Fitting a nanobody to YjbR

How does a binder grip a surface where aromatic rings sit among charged and polar groups? The rings offer nonpolar packing, while their neighbours need suitable partners to make up for any water displaced. That is the problem posed by this site on the YjbR protein from Algoriphagus.

The target sequence, possibly one domain of the protein: MATLELFRSICMILPRVEEVKHFEIISFRVKKRVFATIDPKQDKASLKFSLEDQTTFGLIDKSMIYPVPNKWGKEGWTTVELKKVNIDLLKELLSTAYQTVITSEQG

The starting nanobody: EVQLVESGGGLVQTGDSLRLSCAASGSTLDPILMAWFRQAPGKQRELVARVDNDGDPAYADFAKVRFTISRDTAKQTVYLQMSSLRPEDTAVYYCAVWGFEDEYWGQGTQVTVSS

Predicted complex (target, then binder):
Amino acid sequence: MATLELFRSICMILPRVEEVKHFEIISFRVKKRVFATIDPKQDKASLKFSLEDQTTFGLIDKSMIYPVPNKWGKEGWTTVELKKVNIDLLKELLSTAYQTVITSEQG
Amino acid sequence: EVQLVESGGGLVQTGDSLRLSCAASGSTLDPILMAWFRQAPGKQRELVARVDNDGDPAYADFAKVRFTISRDTAKQTVYLQMSSLRPEDTAVYYCAVWGFEDEYWGQGTQVTVSS
């Protein structure tokens, strides 16, 4: 089963999520704000968290969950290694990223 | 505002090499993805290669052997080294960058490969 299809199914259950493609990267957004992206060619995803959640999730395994380099990581963008993450954790990560974007929508 | 400027295109012969450059300037200092696309007359624009923030490249099948993408994060520049050029590589080559919610595109640089 392709990792993309599972990732997509988890994202699309969430309310009002849209899928958008950029340079073969698949983005999922709500209210025109991106909360998750997946790069199936690199087996990586990028998820938007609060800095507190980014730190907390990173403590699970820094090789699996870590900030995107530079300013993006400082804004909460976080890489998830899809070959390492189990399905239950991935569901929690995606739900948390979605909530981060929904609750910080003012802007 | 993000500005993308391609350079390095031109007229070359079959078998030649050519190096394309694209410099990004403006508020987007660290694009998370930089890419080269191409569009031949009468054809759809197609991905040639892309490179992420970690320097990990991905290539279209036609480019895997003959082309190499790289980026210089300090200069905000992406390169496309093209080798063993063929007439079918004739196209306008476009630089593009992505920062999660926004895409930016250059104006394109013409590459013409004569037989």

All structures and outcomes here are computed, with each effect judged by comparing predicted interfaces, and nothing is measured. Numbering runs sequentially along each chain, without an antibody scheme. Each variant changes a nanobody residue and is compared with the working design, the best one so far.

1. Q: What does Ile32→Val do in CDR1? A: Predicted affinity is about the same. Valine is a carbon smaller but still rests against the target's Trp72, which may be enough here. Elsewhere, the nanobody's Tyr59 backbone gains a hydrogen bond to target Lys41, while its Glu101 stops packing on target Arg33. The working design keeps isoleucine.

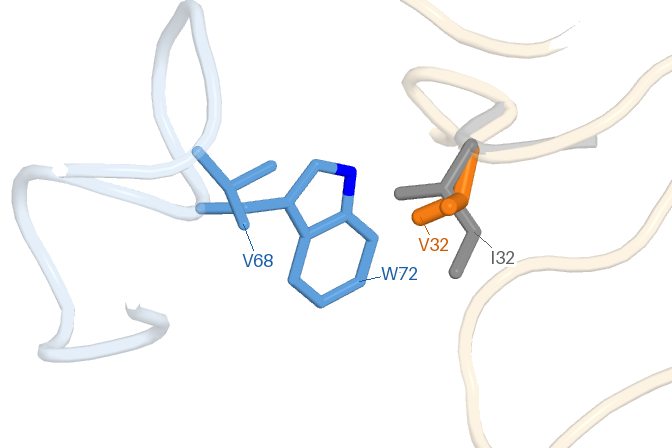
Ile32→Val beside Val68 and Trp72, with the old side chain gray, the new one orange and target residues blue, as in all the close-ups. These views use one predicted model apiece and draw its polar contacts as dashes; the description keeps to bonds found in a majority of the models.

2. Q: How does Gly99→Gln in CDR3 fare? A: Predicted affinity is higher. Glycine only grazes the target's Trp72, whereas glutamine has a side chain to lay against it. The nanobody's Asp30 also gains contact with that tryptophan and a hydrogen bond to the backbone of target Lys71. A snugger fit around the ring is the likely benefit. Gln99 enters the working design.

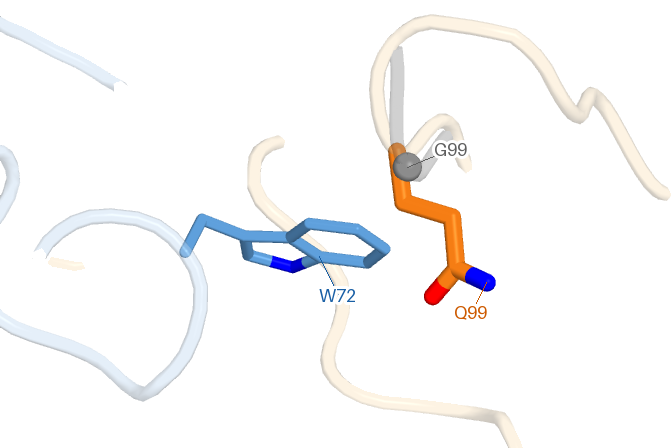
Gly99→Gln beside target Trp72.

3. Q: What about Phe100→Leu, next door in CDR3? A: This variant has lower predicted affinity. Phenylalanine packs against the target's Thr37, Ser46, Trp72 and Trp77. Leucine keeps the tryptophans but loses the threonine and serine, suggesting that the spot needs a broad ring as well as nonpolar character. Phe100 stays.

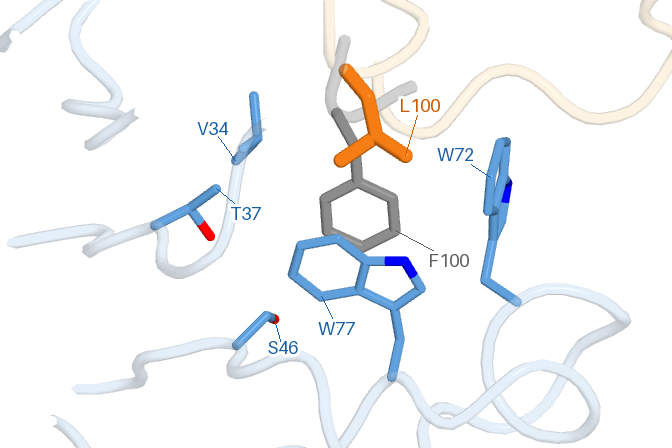
Phe100→Leu among target Val34, Thr37, Ser46, Trp72 and Trp77.

4. Q: What happens with Asp30→Asn in CDR1? A: Predicted affinity drops. The aspartate hydrogen-bonds to the target's Asn70 and to the backbone of Lys71. Asparagine, similar in shape but neutral, makes neither bond, though it still touches target Lys71 and Trp72. The nanobody's Thr28 also loses its backbone hydrogen bond to Lys71. Shape alone seems insufficient, and Asp30 remains.

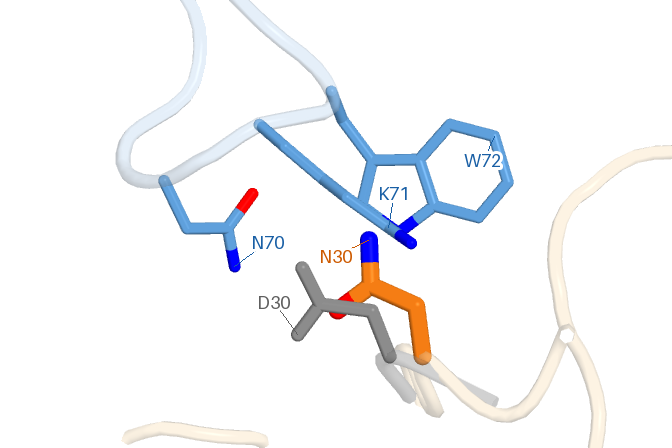
Asp30→Asn with target Asn70, Lys71 and Trp72.

5. Q: And Asp30→Met? A: The prediction is for lower affinity. Methionine leans on the target's Asn70 and keeps the backbone hydrogen bond to target Trp72, but its largely nonpolar side chain replaces none of aspartate's hydrogen bonds. Packing against target Lys71 and Trp72 disappears, as does the bond from the nanobody's Thr28. The change is set aside.

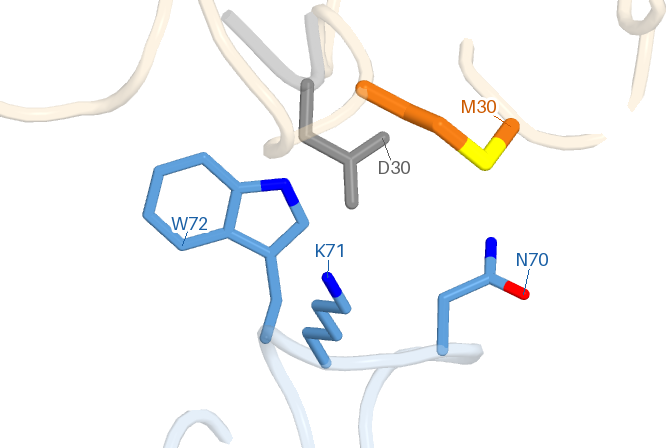
Asp30→Met with target Asn70, Lys71 and Trp72.

6. Q: How does Glu101→Asp play out in CDR3? A: Predicted affinity is lower. Both acids form a salt bridge with the target's Arg33 and a hydrogen bond to the backbone of Val34, but the shorter aspartate no longer packs against that valine. The nanobody's Arg50 also ends up near the like-charged target Lys41, and its Asp30 loses contact with target Trp72. Glutamate's extra reach may be what matters, and it is retained.

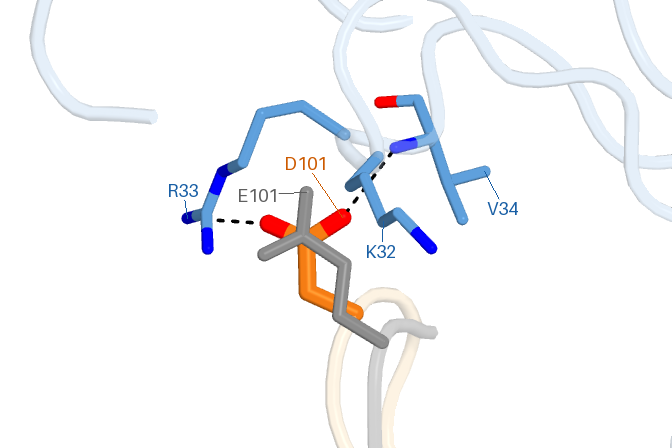
Glu101→Asp near target Lys32, Arg33 and Val34.

7. Q: What comes of Phe100→Glu? A: Predicted affinity is far lower. The model cannot place this nanobody with confidence, so there are no new contacts to interpret. Plausibly, a carboxylate is costly to bury beside the target's Trp72 and Trp77 and cannot replace the ring's packing. The working design is unchanged.

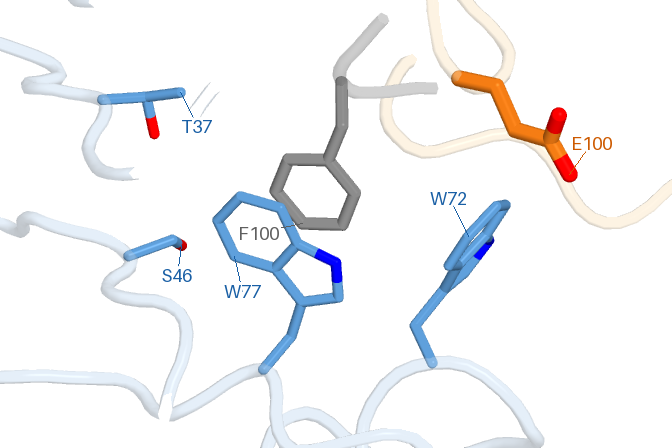
The site of Phe100→Glu, with target Thr37, Ser46, Trp72 and Trp77.

8. Q: What is the effect of Ala35→Ile in CDR1? A: Predicted affinity hardly moves. Either side chain touches the target's Phe23. With isoleucine, the nanobody's Arg50 gains a salt bridge to target Glu24, but its Leu33 loses contact with Phe23 and its Asp30 lets go of target Asn70. These shifts may cancel out. Alanine stays.

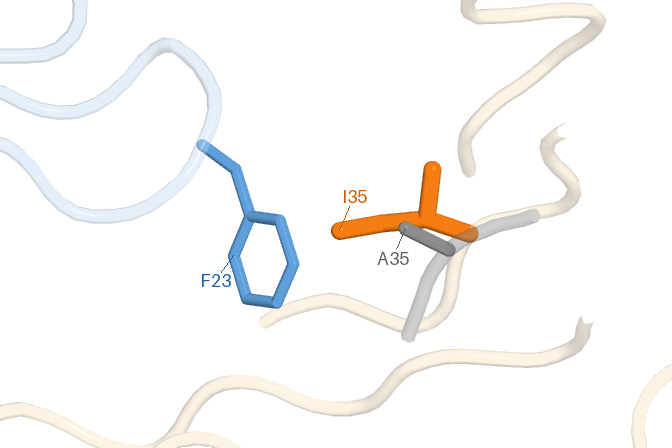
Ala35→Ile beside target Phe23.

9. Q: Where does Val97→Thr in CDR3 lead? A: To lower predicted affinity. Both residues merely brush the target's Phe23, so the direct contact does not explain it. The losses lie in CDR1, where Thr28 and Asp30 give up their hydrogen bonds to target Lys71 and Asp30 no longer packs against it. Valine may help support the loops from within, and it is kept.

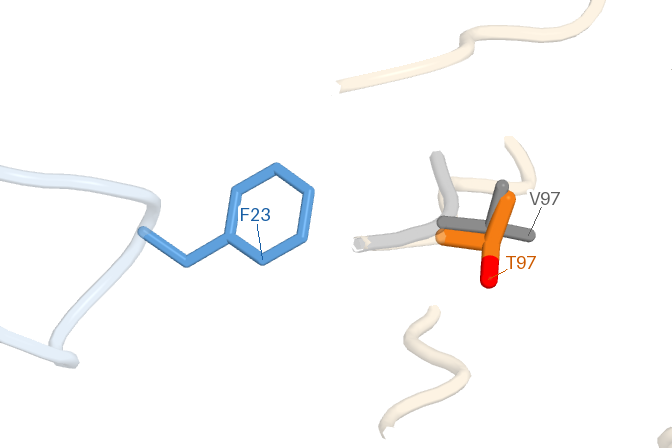
Val97→Thr near target Phe23.

10. Q: What does Asp30→Arg do? A: Affinity is predicted to be lower. Arginine reaches the target's Glu75 to form a salt bridge and still packs on Lys71 and Trp72. However, aspartate's hydrogen bonds to target Asn70 and Lys71 vanish, along with the one from the nanobody's Thr28. The new ion pair apparently cannot repay those losses, so Asp30 stays.

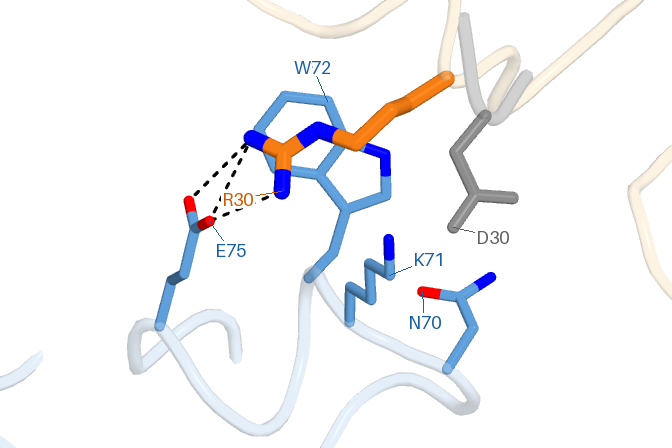
Asp30→Arg with target Asn70, Lys71, Trp72 and Glu75.

11. Q: How about Phe100→His? A: Predicted affinity falls far below that of the working design, and no reliable binding arrangement emerges. Histidine is aromatic, but smaller and more polar than phenylalanine. Taken with leucine and glutamate, it suggests that the patch around the target's Trp72 and Trp77 needs both size and nonpolar character. Phenylalanine remains.

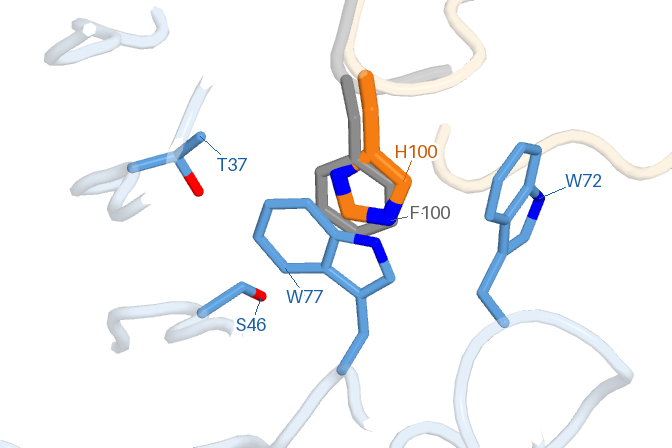
The site of Phe100→His, with target Thr37, Ser46, Trp72 and Trp77.

12. Q: What follows from Asp30→Glu? A: Lower predicted affinity. Glutamate keeps the charge and touches the target's Asn70 and Trp72, yet its side chain hydrogen-bonds to neither Asn70 nor the Lys71 backbone. Every replacement tried here loses those bonds, which implies that they depend on a carboxylate at just the right distance. Aspartate is retained.

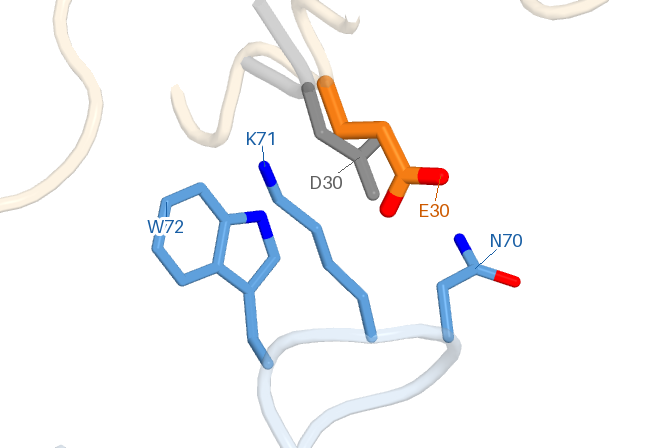
Asp30→Glu with target Asn70, Lys71 and Trp72.

13. Q: How does Ala58→Val in CDR2 fare? A: Predicted affinity comes out higher. Alanine scarcely reaches the target's Lys41, while the branched valine settles against target Gln42. The nanobody's Arg50 gains a salt bridge with target Glu24, and its Asp30 gains a backbone hydrogen bond to target Asn70 while losing its packing on Trp72. The added packing and polar links probably both contribute. Val58 joins Gln99 in the working design.

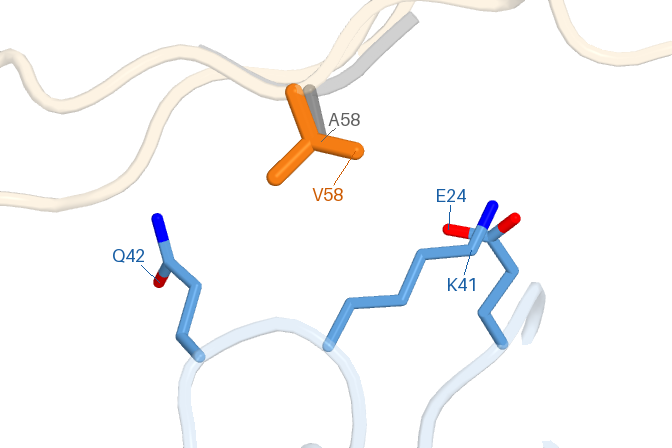
Ala58→Val near target Glu24, Lys41 and Gln42.

14. Q: What happens with Ile32→Phe? A: Predicted affinity is lower. Isoleucine rests on the target's Trp72, whereas phenylalanine contacts target Val68 instead. The nanobody's Asp30 regains Trp72 but loses its packing and hydrogen bonds with target Asn70. Since the smaller valine is tolerated, the ring may be too bulky to leave CDR1 seated as before. Ile32 stays.

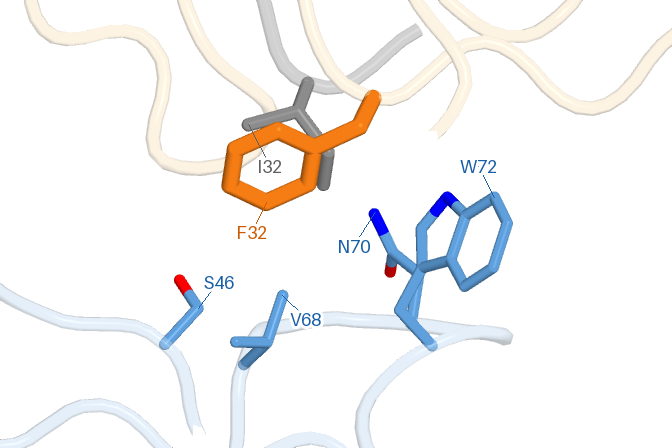
Ile32→Phe among target Ser46, Val68, Asn70 and Trp72.

15. Q: And Val58→Phe? A: The variant is lower in predicted affinity. The ring packs on the target's Lys41 in place of Gln42, and the salt bridge between the nanobody's Arg50 and target Glu24 is lost. With alanine apparently too short and phenylalanine too large, this position seems to suit a modest size. Valine is kept.

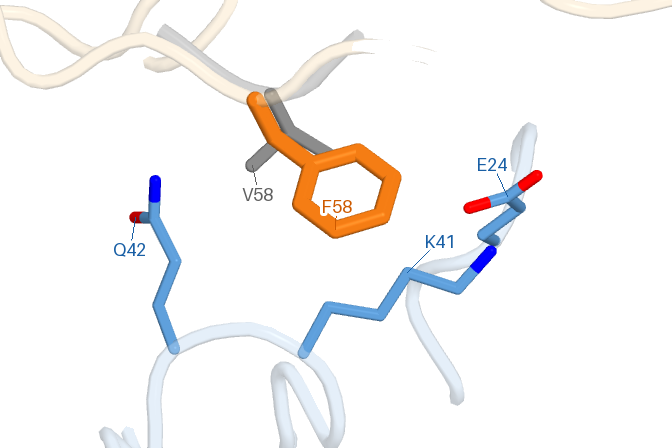
Val58→Phe near target Glu24, Lys41 and Gln42.

16. Q: What does Asn53→Leu do in CDR2? A: Predicted affinity is higher. Asparagine makes only glancing contact with the target's Val68, Pro69 and Asn70, while leucine packs against Pro69 and Asn70. Proline's hydrocarbon ring is a natural partner for a nonpolar side chain, which may account for the gain. Leu53 is carried forward.

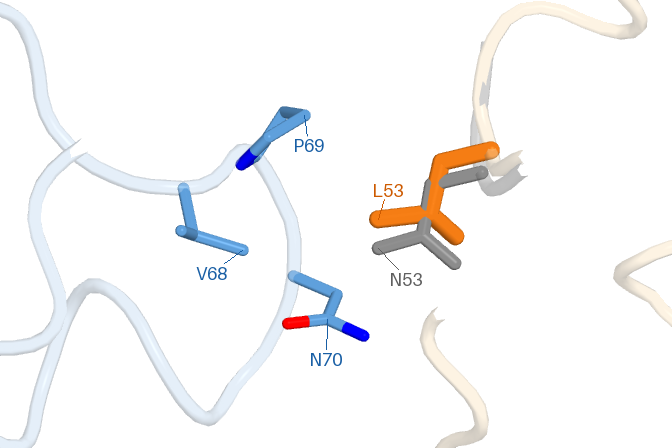
Asn53→Leu beside target Val68, Pro69 and Asn70.

The best design overall carries Asn53→Leu/Ala58→Val/Gly99→Gln. Its predicted affinity is far higher than that of the starting nanobody, and its interface is modelled with confidence.

The final sequence: EVQLVESGGGLVQTGDSLRLSCAASGSTLDPILMAWFRQAPGKQRELVARVDLDGDPVYADFAKVRFTISRDTAKQTVYLQMSSLRPEDTAVYYCAVWQFEDEYWGQGTQVTVSS

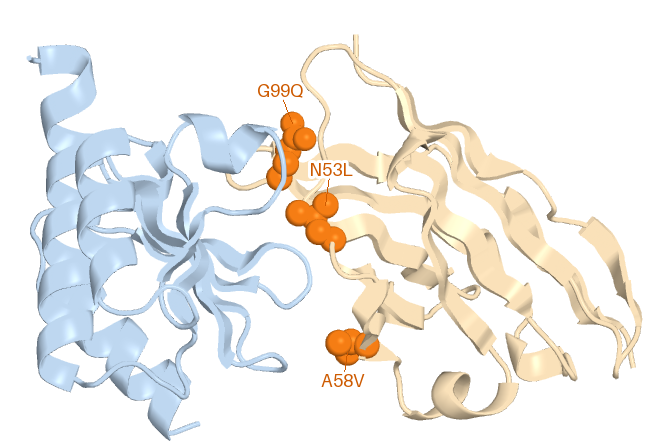
The whole final complex, with the target pale blue, the nanobody pale orange and the side chains that differ from the start as orange spheres.

So what does this target want? The predictions favor close packing around its aromatic residues. Target Trp72 is met by the nanobody's Phe100, Gln99 and a branched aliphatic residue at position 32, with the large nonpolar ring of Phe100 also reaching target Trp77. Target Phe23 is surrounded by the nanobody's Phe37, Ala96, Trp98, Glu103 and Trp105, though none of these is varied here.

Among polar contacts, the predictions favor a short acid at nanobody position 30 for target Asn70 and Lys71, and a longer one at 101 for target Arg33 and Val34. The final model also pairs the nanobody's Arg50 with target Glu24 and Asp39, and its Asp54 with target Lys44. Moderate nonpolar side chains suit positions 53 and 58, facing target Pro69 and Gln42 respectively.

The predictions disfavor smaller or more polar residues at nanobody position 100, phenylalanine at 32 or 58, threonine at 97, and swapping aspartate for glutamate at 30 or the reverse at 101.